Q: How does a helical minibinder fit a site where clustered aspartates, costly to strip of water, lie among glycine-rich loops and exposed leucines? The target is an FCP1 homology domain-containing protein from Lysobacter.

Target: MRIAFDIDGTLTPLGRGQFRSSSLPLPMRLVFREPLREGAVALMRELQADGHEVWIYTSSLRSKRYLYLWLLCAGIRLGGVVNATAHANALRGRPVGPSKYPPAFGIDLLVDDCAGVEAEGDRHGFRVVTVDPGDRYWASKVKAACRK

Starting binder: MSAEEILEKAIKELSKALEEGDLKRGYRLIKKYVKILNKMYKKGIIDESYVNYGINFEKVVKIALKKNRLGPARYAVEKFRNLVSQALKELRQ

Here is the predicted structure of the unmutated complex.
Amino acid sequence: MRIAFDIDGTLTPLGRGQFRSSSLPLPMRLVFREPLREGAVALMRELQADGHEVWIYTSSLRSKRYLYLWLLCAGIRLGGVVNATAHANALRGRPVGPSKYPPAFGIDLLVDDCAGVEAEGDRHGFRVVTVDPGDRYWASKVKAACRK
Amino acid sequence: MSAEEILEKAIKELSKALEEGDLKRGYRLIKKYVKILNKMYKKGIIDESYVNYGINFEKVVKIALKKNRLGPARYAVEKFRNLVSQALKELRQ
Repeated sequence: MRIAFDIDGTLTPLGRGQFRSSSLPLPMRLVFREPLREGAVALMRELQADGHEVWIYTSSLRSKRYLYLWLLCAGIRLGGVVNATAHANALRGRPVGPSKYPPAFGIDLLVDDCAGVEAEGDRHGFRVVTVDPGDRYWASKVKAACRK
Repeated sequence: MSAEEILEKAIKELSKALEEGDLKRGYRLIKKYVKILNKMYKKGIIDESYVNYGINFEKVVKIALKKNRLGPARYAVEKFRNLVSQALKELRQ
């Protein structure tokens, strides 16, 4: 499967205490300051070992180059990145559309913290697993969704 | 109003804007509360990440509304409400 992860509130905390996270080691932390959620790298490695692709799908303005390098420094080679620009370009012919649209990028499962995205998935025919920032078992929830 | 009461009000106003689909009001609220978050940061009440995320979400909503992209606009307003909710949780410890 091609599995895409949101960033803000899913892989990196909105505020310092939202969930446990780890910064990259020095010297990489000097450039890539954003921490990754506890269990995220291990989950992504497990998914890739099981033959899945790991992608990023973010509504933020972060560049694809930053995202590829940030995750690479964490030990994850991303299969692809959808940022706000890529999303907008893919949906240019749809004046009113969902906040994210995984099918345009061949994404089979979207991991996101926003319930509104799951509701959009129900309306537009795409799968979302919603992971609450407070859920310590979020990685198991994602793995279970990948077995369906 | 205390910092806690201000953030509680922000969550209620943002939630109402989301429920009504009033994303222009959502944008106006984000602009208002980014300034307030910055004041709270300068007083040492919250850390800088809340201001940085707030500015970023404000920019996303502005661009989305200008381009008539209501889905991304709604999502960014929801993310901003979640940011304020997290700030409130940290104030309450």

A: It presents polar and nonpolar side chains from its third and fourth helices. All structures and outcomes here are computed predictions, with nothing measured at the bench. Each step modifies the baseline, the best design so far.

Q: What does Y53H do in helix 3?

A: It is expected to enhance affinity and becomes the baseline. Histidine keeps tyrosine's hydrogen bond to target D8 and its packing against D8 and L14, while its backbone partner shifts from target P13 to L14. Binder D47 and S49 also gain hydrogen bonds to that loop, so the smaller ring may let it settle closer.

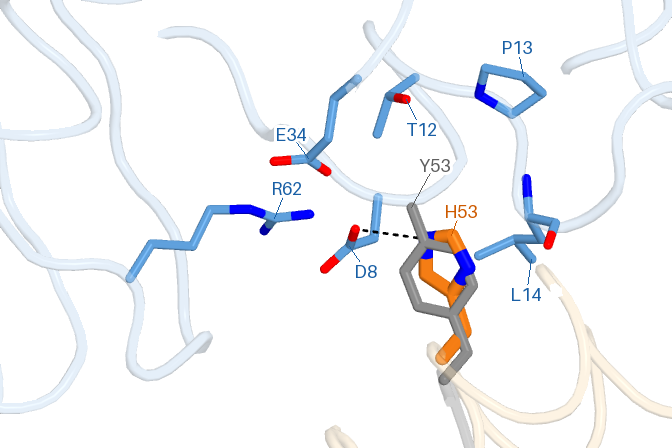
Y53H near target D8, P13 and L14, with the old side chain gray, the new one orange and target residues blue. Throughout, dashed lines are the polar contacts of just the one model drawn; the text goes by what most predictions agree on, which may be fewer bonds.

Q: And Q86M, in helix 4?

A: The predicted effect is strongly negative. Both side chains rest against target Q18, so the contacts leave the drop unexplained.

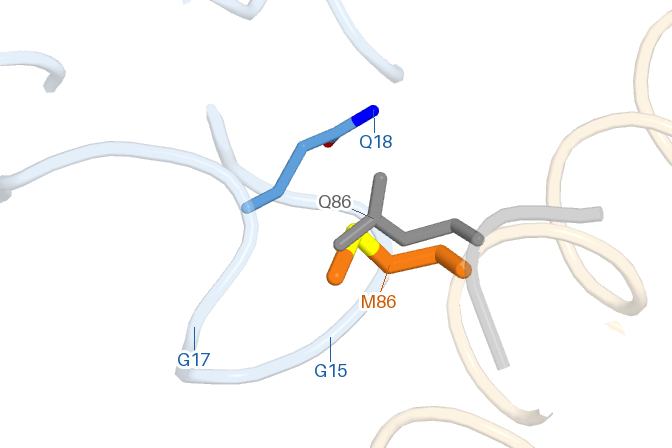
Q86M beside target G17 and Q18.

Q: What about L83E, a turn earlier?

A: It is inferior by the score. Leucine lies against target L14, whereas glutamate only grazes it. A carboxylate is probably a poor partner for that hydrocarbon.

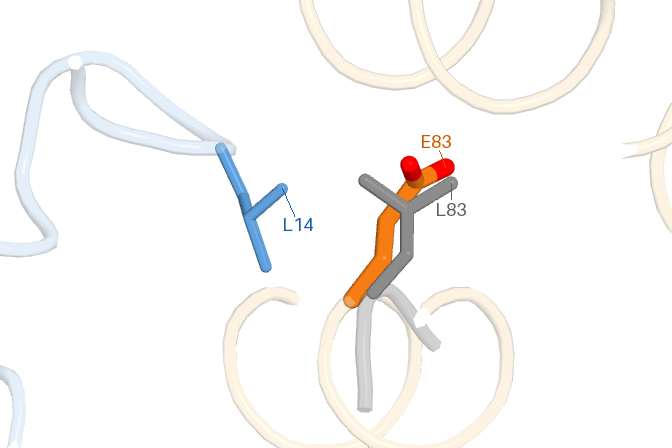
L83E beside target L14.

Q: How does K79H fare in the same helix?

A: It is expected to reduce affinity. Histidine hydrogen bonds to target D113 and the D8 backbone, but gives up lysine's salt bridges to D6 and D113. Being mostly neutral, it likely compensates these acids less well.

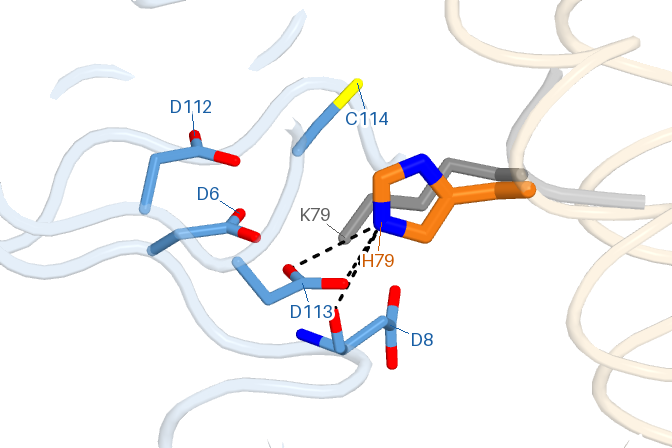
K79H with target D6, D8 and D113.

Q: Back in helix 3, what comes of H53R?

A: This variant is expected to be a weaker binder, so histidine stays. Arginine forms salt bridges with target D8 and E34 but approaches the positive R62, while binder D47 and S49 lose their hydrogen bonds to the target backbone. Those costs may outweigh the new charge pairs.

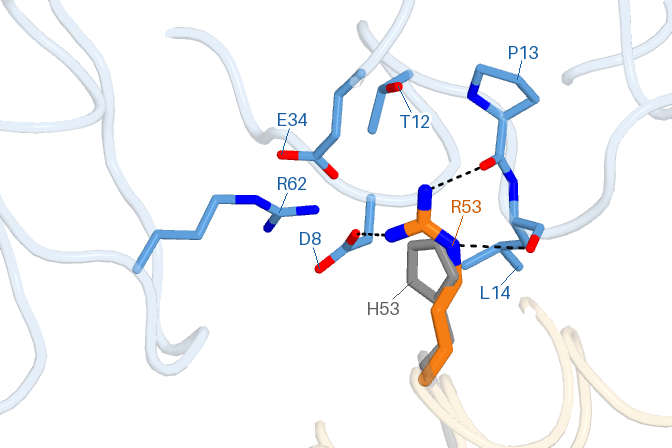
H53R with target D8, E34 and R62.

Q: Suppose F57N and E78F come together?

A: The pair is predicted to be harmful. In helix 3, asparagine loses phenylalanine's contacts with target D8 and L14. In helix 4, the new ring leans on target C114, which glutamate only brushed. Neither substitution can be blamed separately.

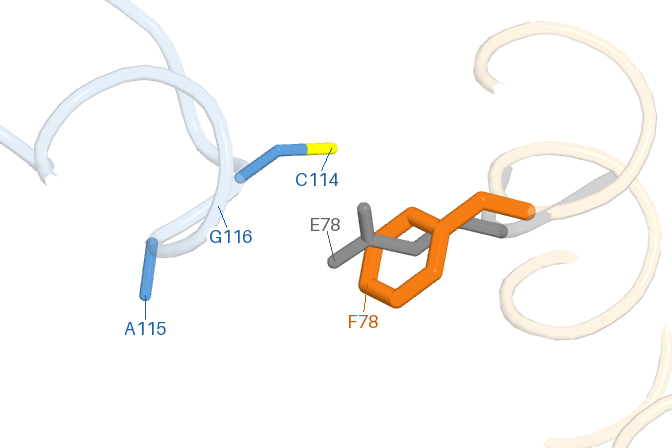
E78F near target C114, A115 and G116.

Q: What happens with P72D, early in helix 4?

A: Its predicted effect is negative. Aspartate trades proline's packing against target S99 for a hydrogen bond to H87, which may not repay the cost of taking a charge out of water.

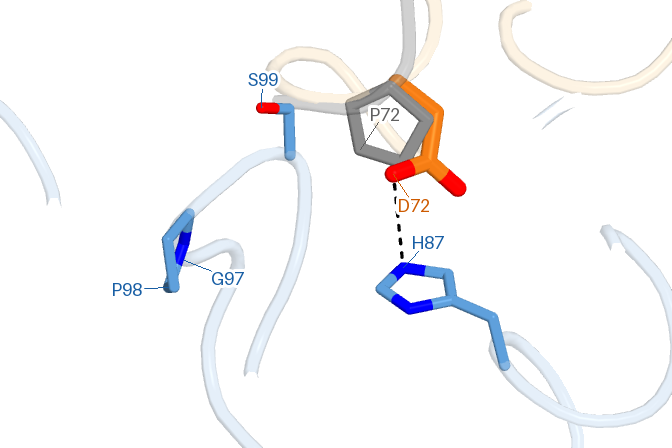
P72D near target H87 and S99.

Q: And S49R combined with P72Y?

A: That design is far inferior by the score. Arginine in helix 3 meets target G15 and P35 but loses serine's hydrogen bond to the L14 backbone. Tyrosine contacts target S59, A84 and H87 in place of S99. The added bulk could disturb the fit at either position.

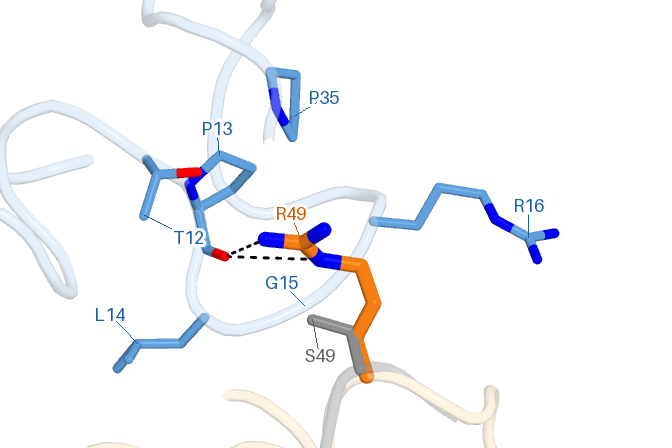
S49R near target L14, G15 and P35.

Q: What about F57W with K79E?

A: Together they are expected to reduce affinity greatly. The binder adopts a different pose, in which neither new residue holds a lasting target contact. Repulsion between glutamate and the target aspartates that lysine paired with is plausible, but tryptophan may contribute too.

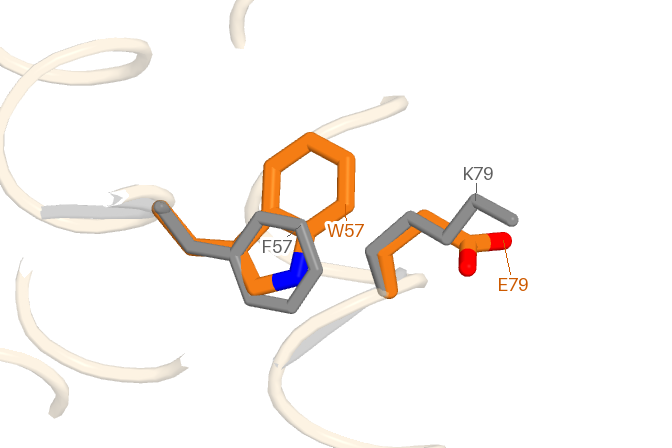
K79E and F57W, with the old binder laid onto the new pose.

Q: How does Y75K do, in helix 4?

A: It is predicted to be harmful. Tyrosine hydrogen bonds to target D6, K100 and D112. Lysine makes salt bridges with both acids, but loses packing against target S59 and C114 and sits near K100, which probably repels it.

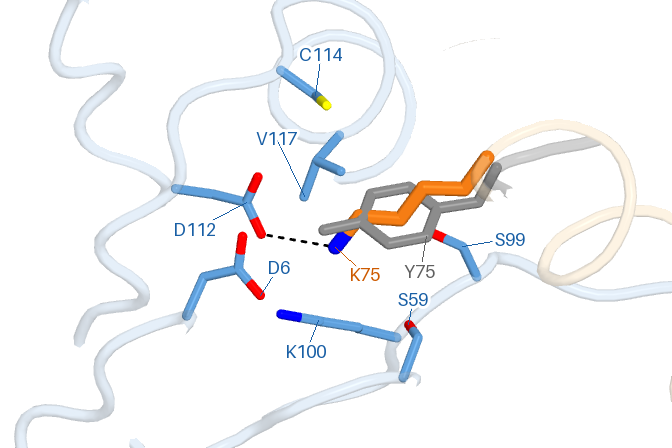
Y75K among target D6, K100 and D112.

Q: What if the step is L7A plus Y75Q?

A: The result is superior by the score, and both join H53 in the baseline. Glutamine hydrogen bonds to target S59 and D112 and retains contact with S99 and V117, giving up the bonds to D6 and K100. Binder position 7, in helix 1, has no stable target contact before or after, though its contribution cannot be separated out.

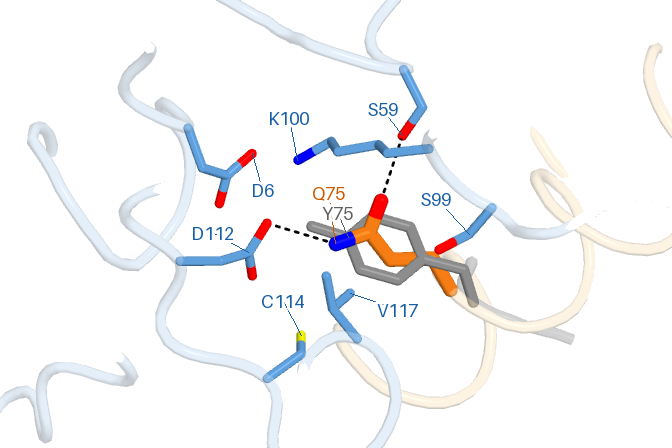
Y75Q among target S59, S99, D112 and V117.

Q: From there, what does Q75G do?

A: It is expected to give a stronger binder and is carried forward. Glycine loses glutamine's hydrogen bonds and only skims target S99, so contacts alone do not explain the gain. Perhaps fitting a side chain into this polar site costs more than its bonds return.

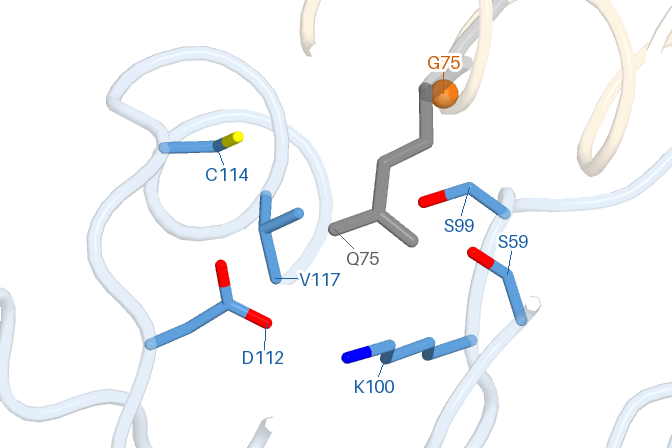
Q75G near target S59, S99 and D112.

Q: And P72K on this baseline?

A: It is inferior by the score. Proline now lightly touches target H87, P98 and S99, and lysine makes similarly faint contact with S59, A84 and S99. Since every replacement tried here fares worse, one as part of a pair, proline's rigidity may help shape the start of the helix.

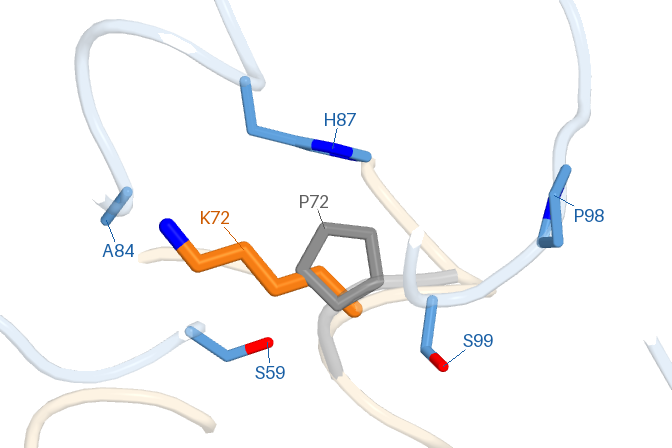
P72K near target S59, A84 and S99.

Q: What is the effect of L83F?

A: It is predicted to be very harmful. Phenylalanine still meets target L14, but binder D47 and S49 lose their hydrogen bonds to the target backbone, although D47 gains a salt bridge to target R16. Taken with L83E, this suggests that shape matters here as well as nonpolar character.

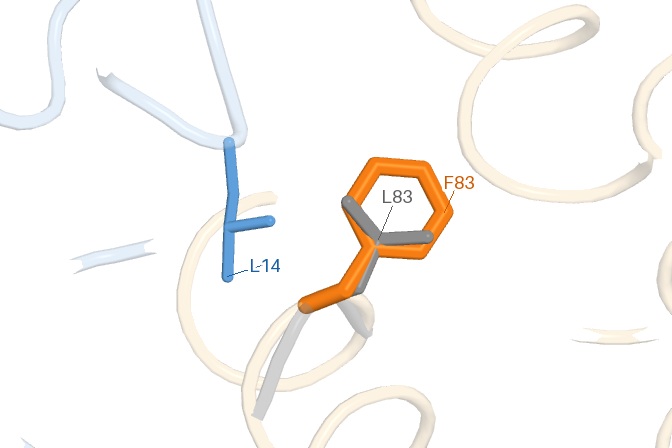
L83F beside target L14.

Q: How about Q86T?

A: It is predicted to be harmless, leaving things about level, and the baseline keeps glutamine. Threonine preserves the packing against target Q18 and adds a hydrogen bond to it. Set beside methionine, this suggests a preference for polar residues.

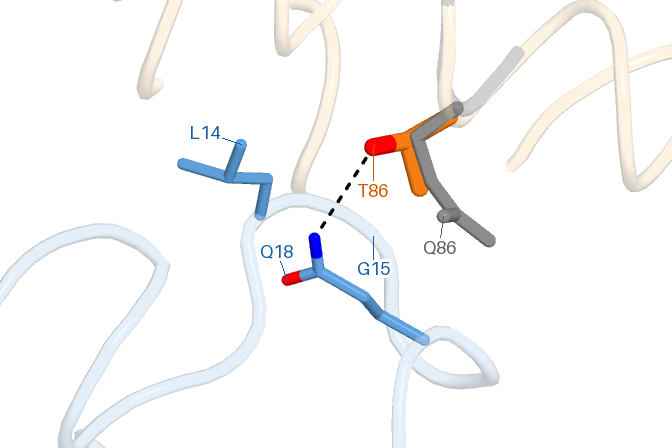
Q86T beside target Q18.

Q: What does S49T change?

A: The predicted effect is neutral, so serine stays. Threonine keeps contact with target G15 but loses the hydrogen bond to the L14 backbone. Binder E90 gains one to the backbone of target G17, possibly compensating.

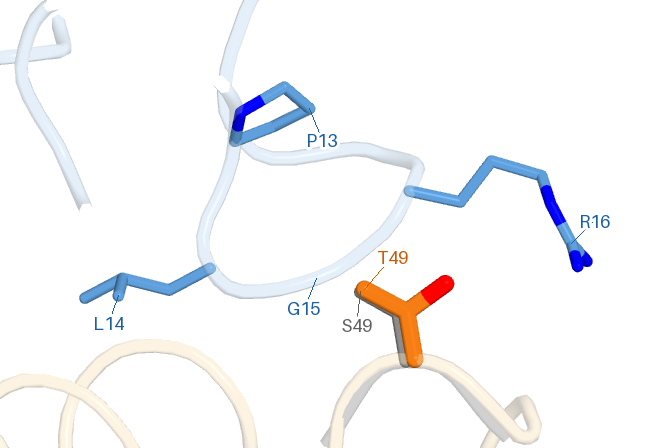
S49T near target L14 and G15.

Q: And R74A, in helix 4?

A: Affinity is expected to fall, and arginine is retained. Alanine is too short to maintain the salt bridge with target E120, the hydrogen bond to S99 or the packing against G116, which likely explains the loss.

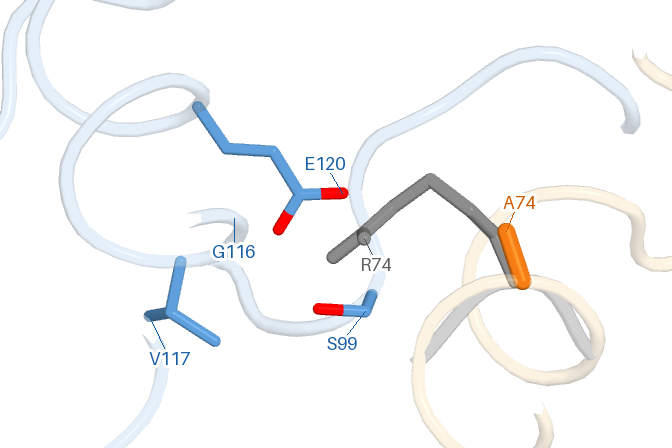
R74A near target S99, G116 and E120.

Q: Which design comes out best overall?

A: The one carrying L7A, Y53H and Y75G, which is far superior to the start by the score and has a confidently predicted interface.

Its sequence: MSAEEIAEKAIKELSKALEEGDLKRGYRLIKKYVKILNKMYKKGIIDESYVNHGINFEKVVKIALKKNRLGPARGAVEKFRNLVSQALKELRQ

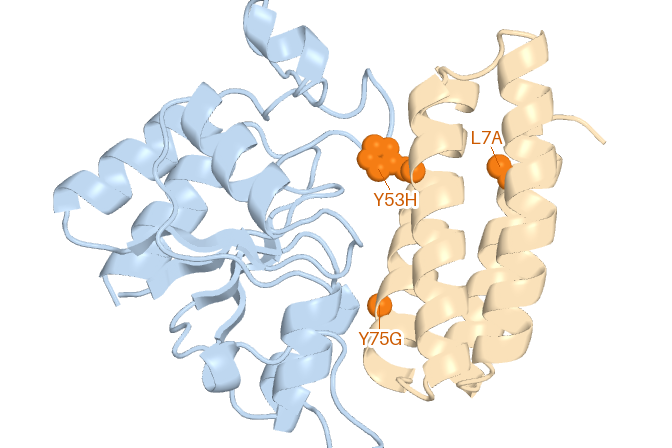
The final complex, with the target pale blue, the binder pale orange and side chains that differ from the start as orange spheres.

Q: What does this target want from a binder, then?

A: The predictions favor positive charge at particular positions: binder K79 against target D6, D112 and D113, and binder R74 against target E120. Around target L14, they favor histidine at binder position 53 and leucine at 83, with F57 packing alongside and binder D47 and S49 hydrogen bonding to the loop's backbone. Elsewhere on the binder, they favor serine or threonine at 49, glutamine or threonine at 86, proline at 72 and glycine at 75.

They disfavor removing the charge at 74 or 79, glutamate or phenylalanine at 83, and methionine at 86. They also disfavor arginine at 53 and lysine at 75, where new salt bridges come with a nearby positive charge on the target.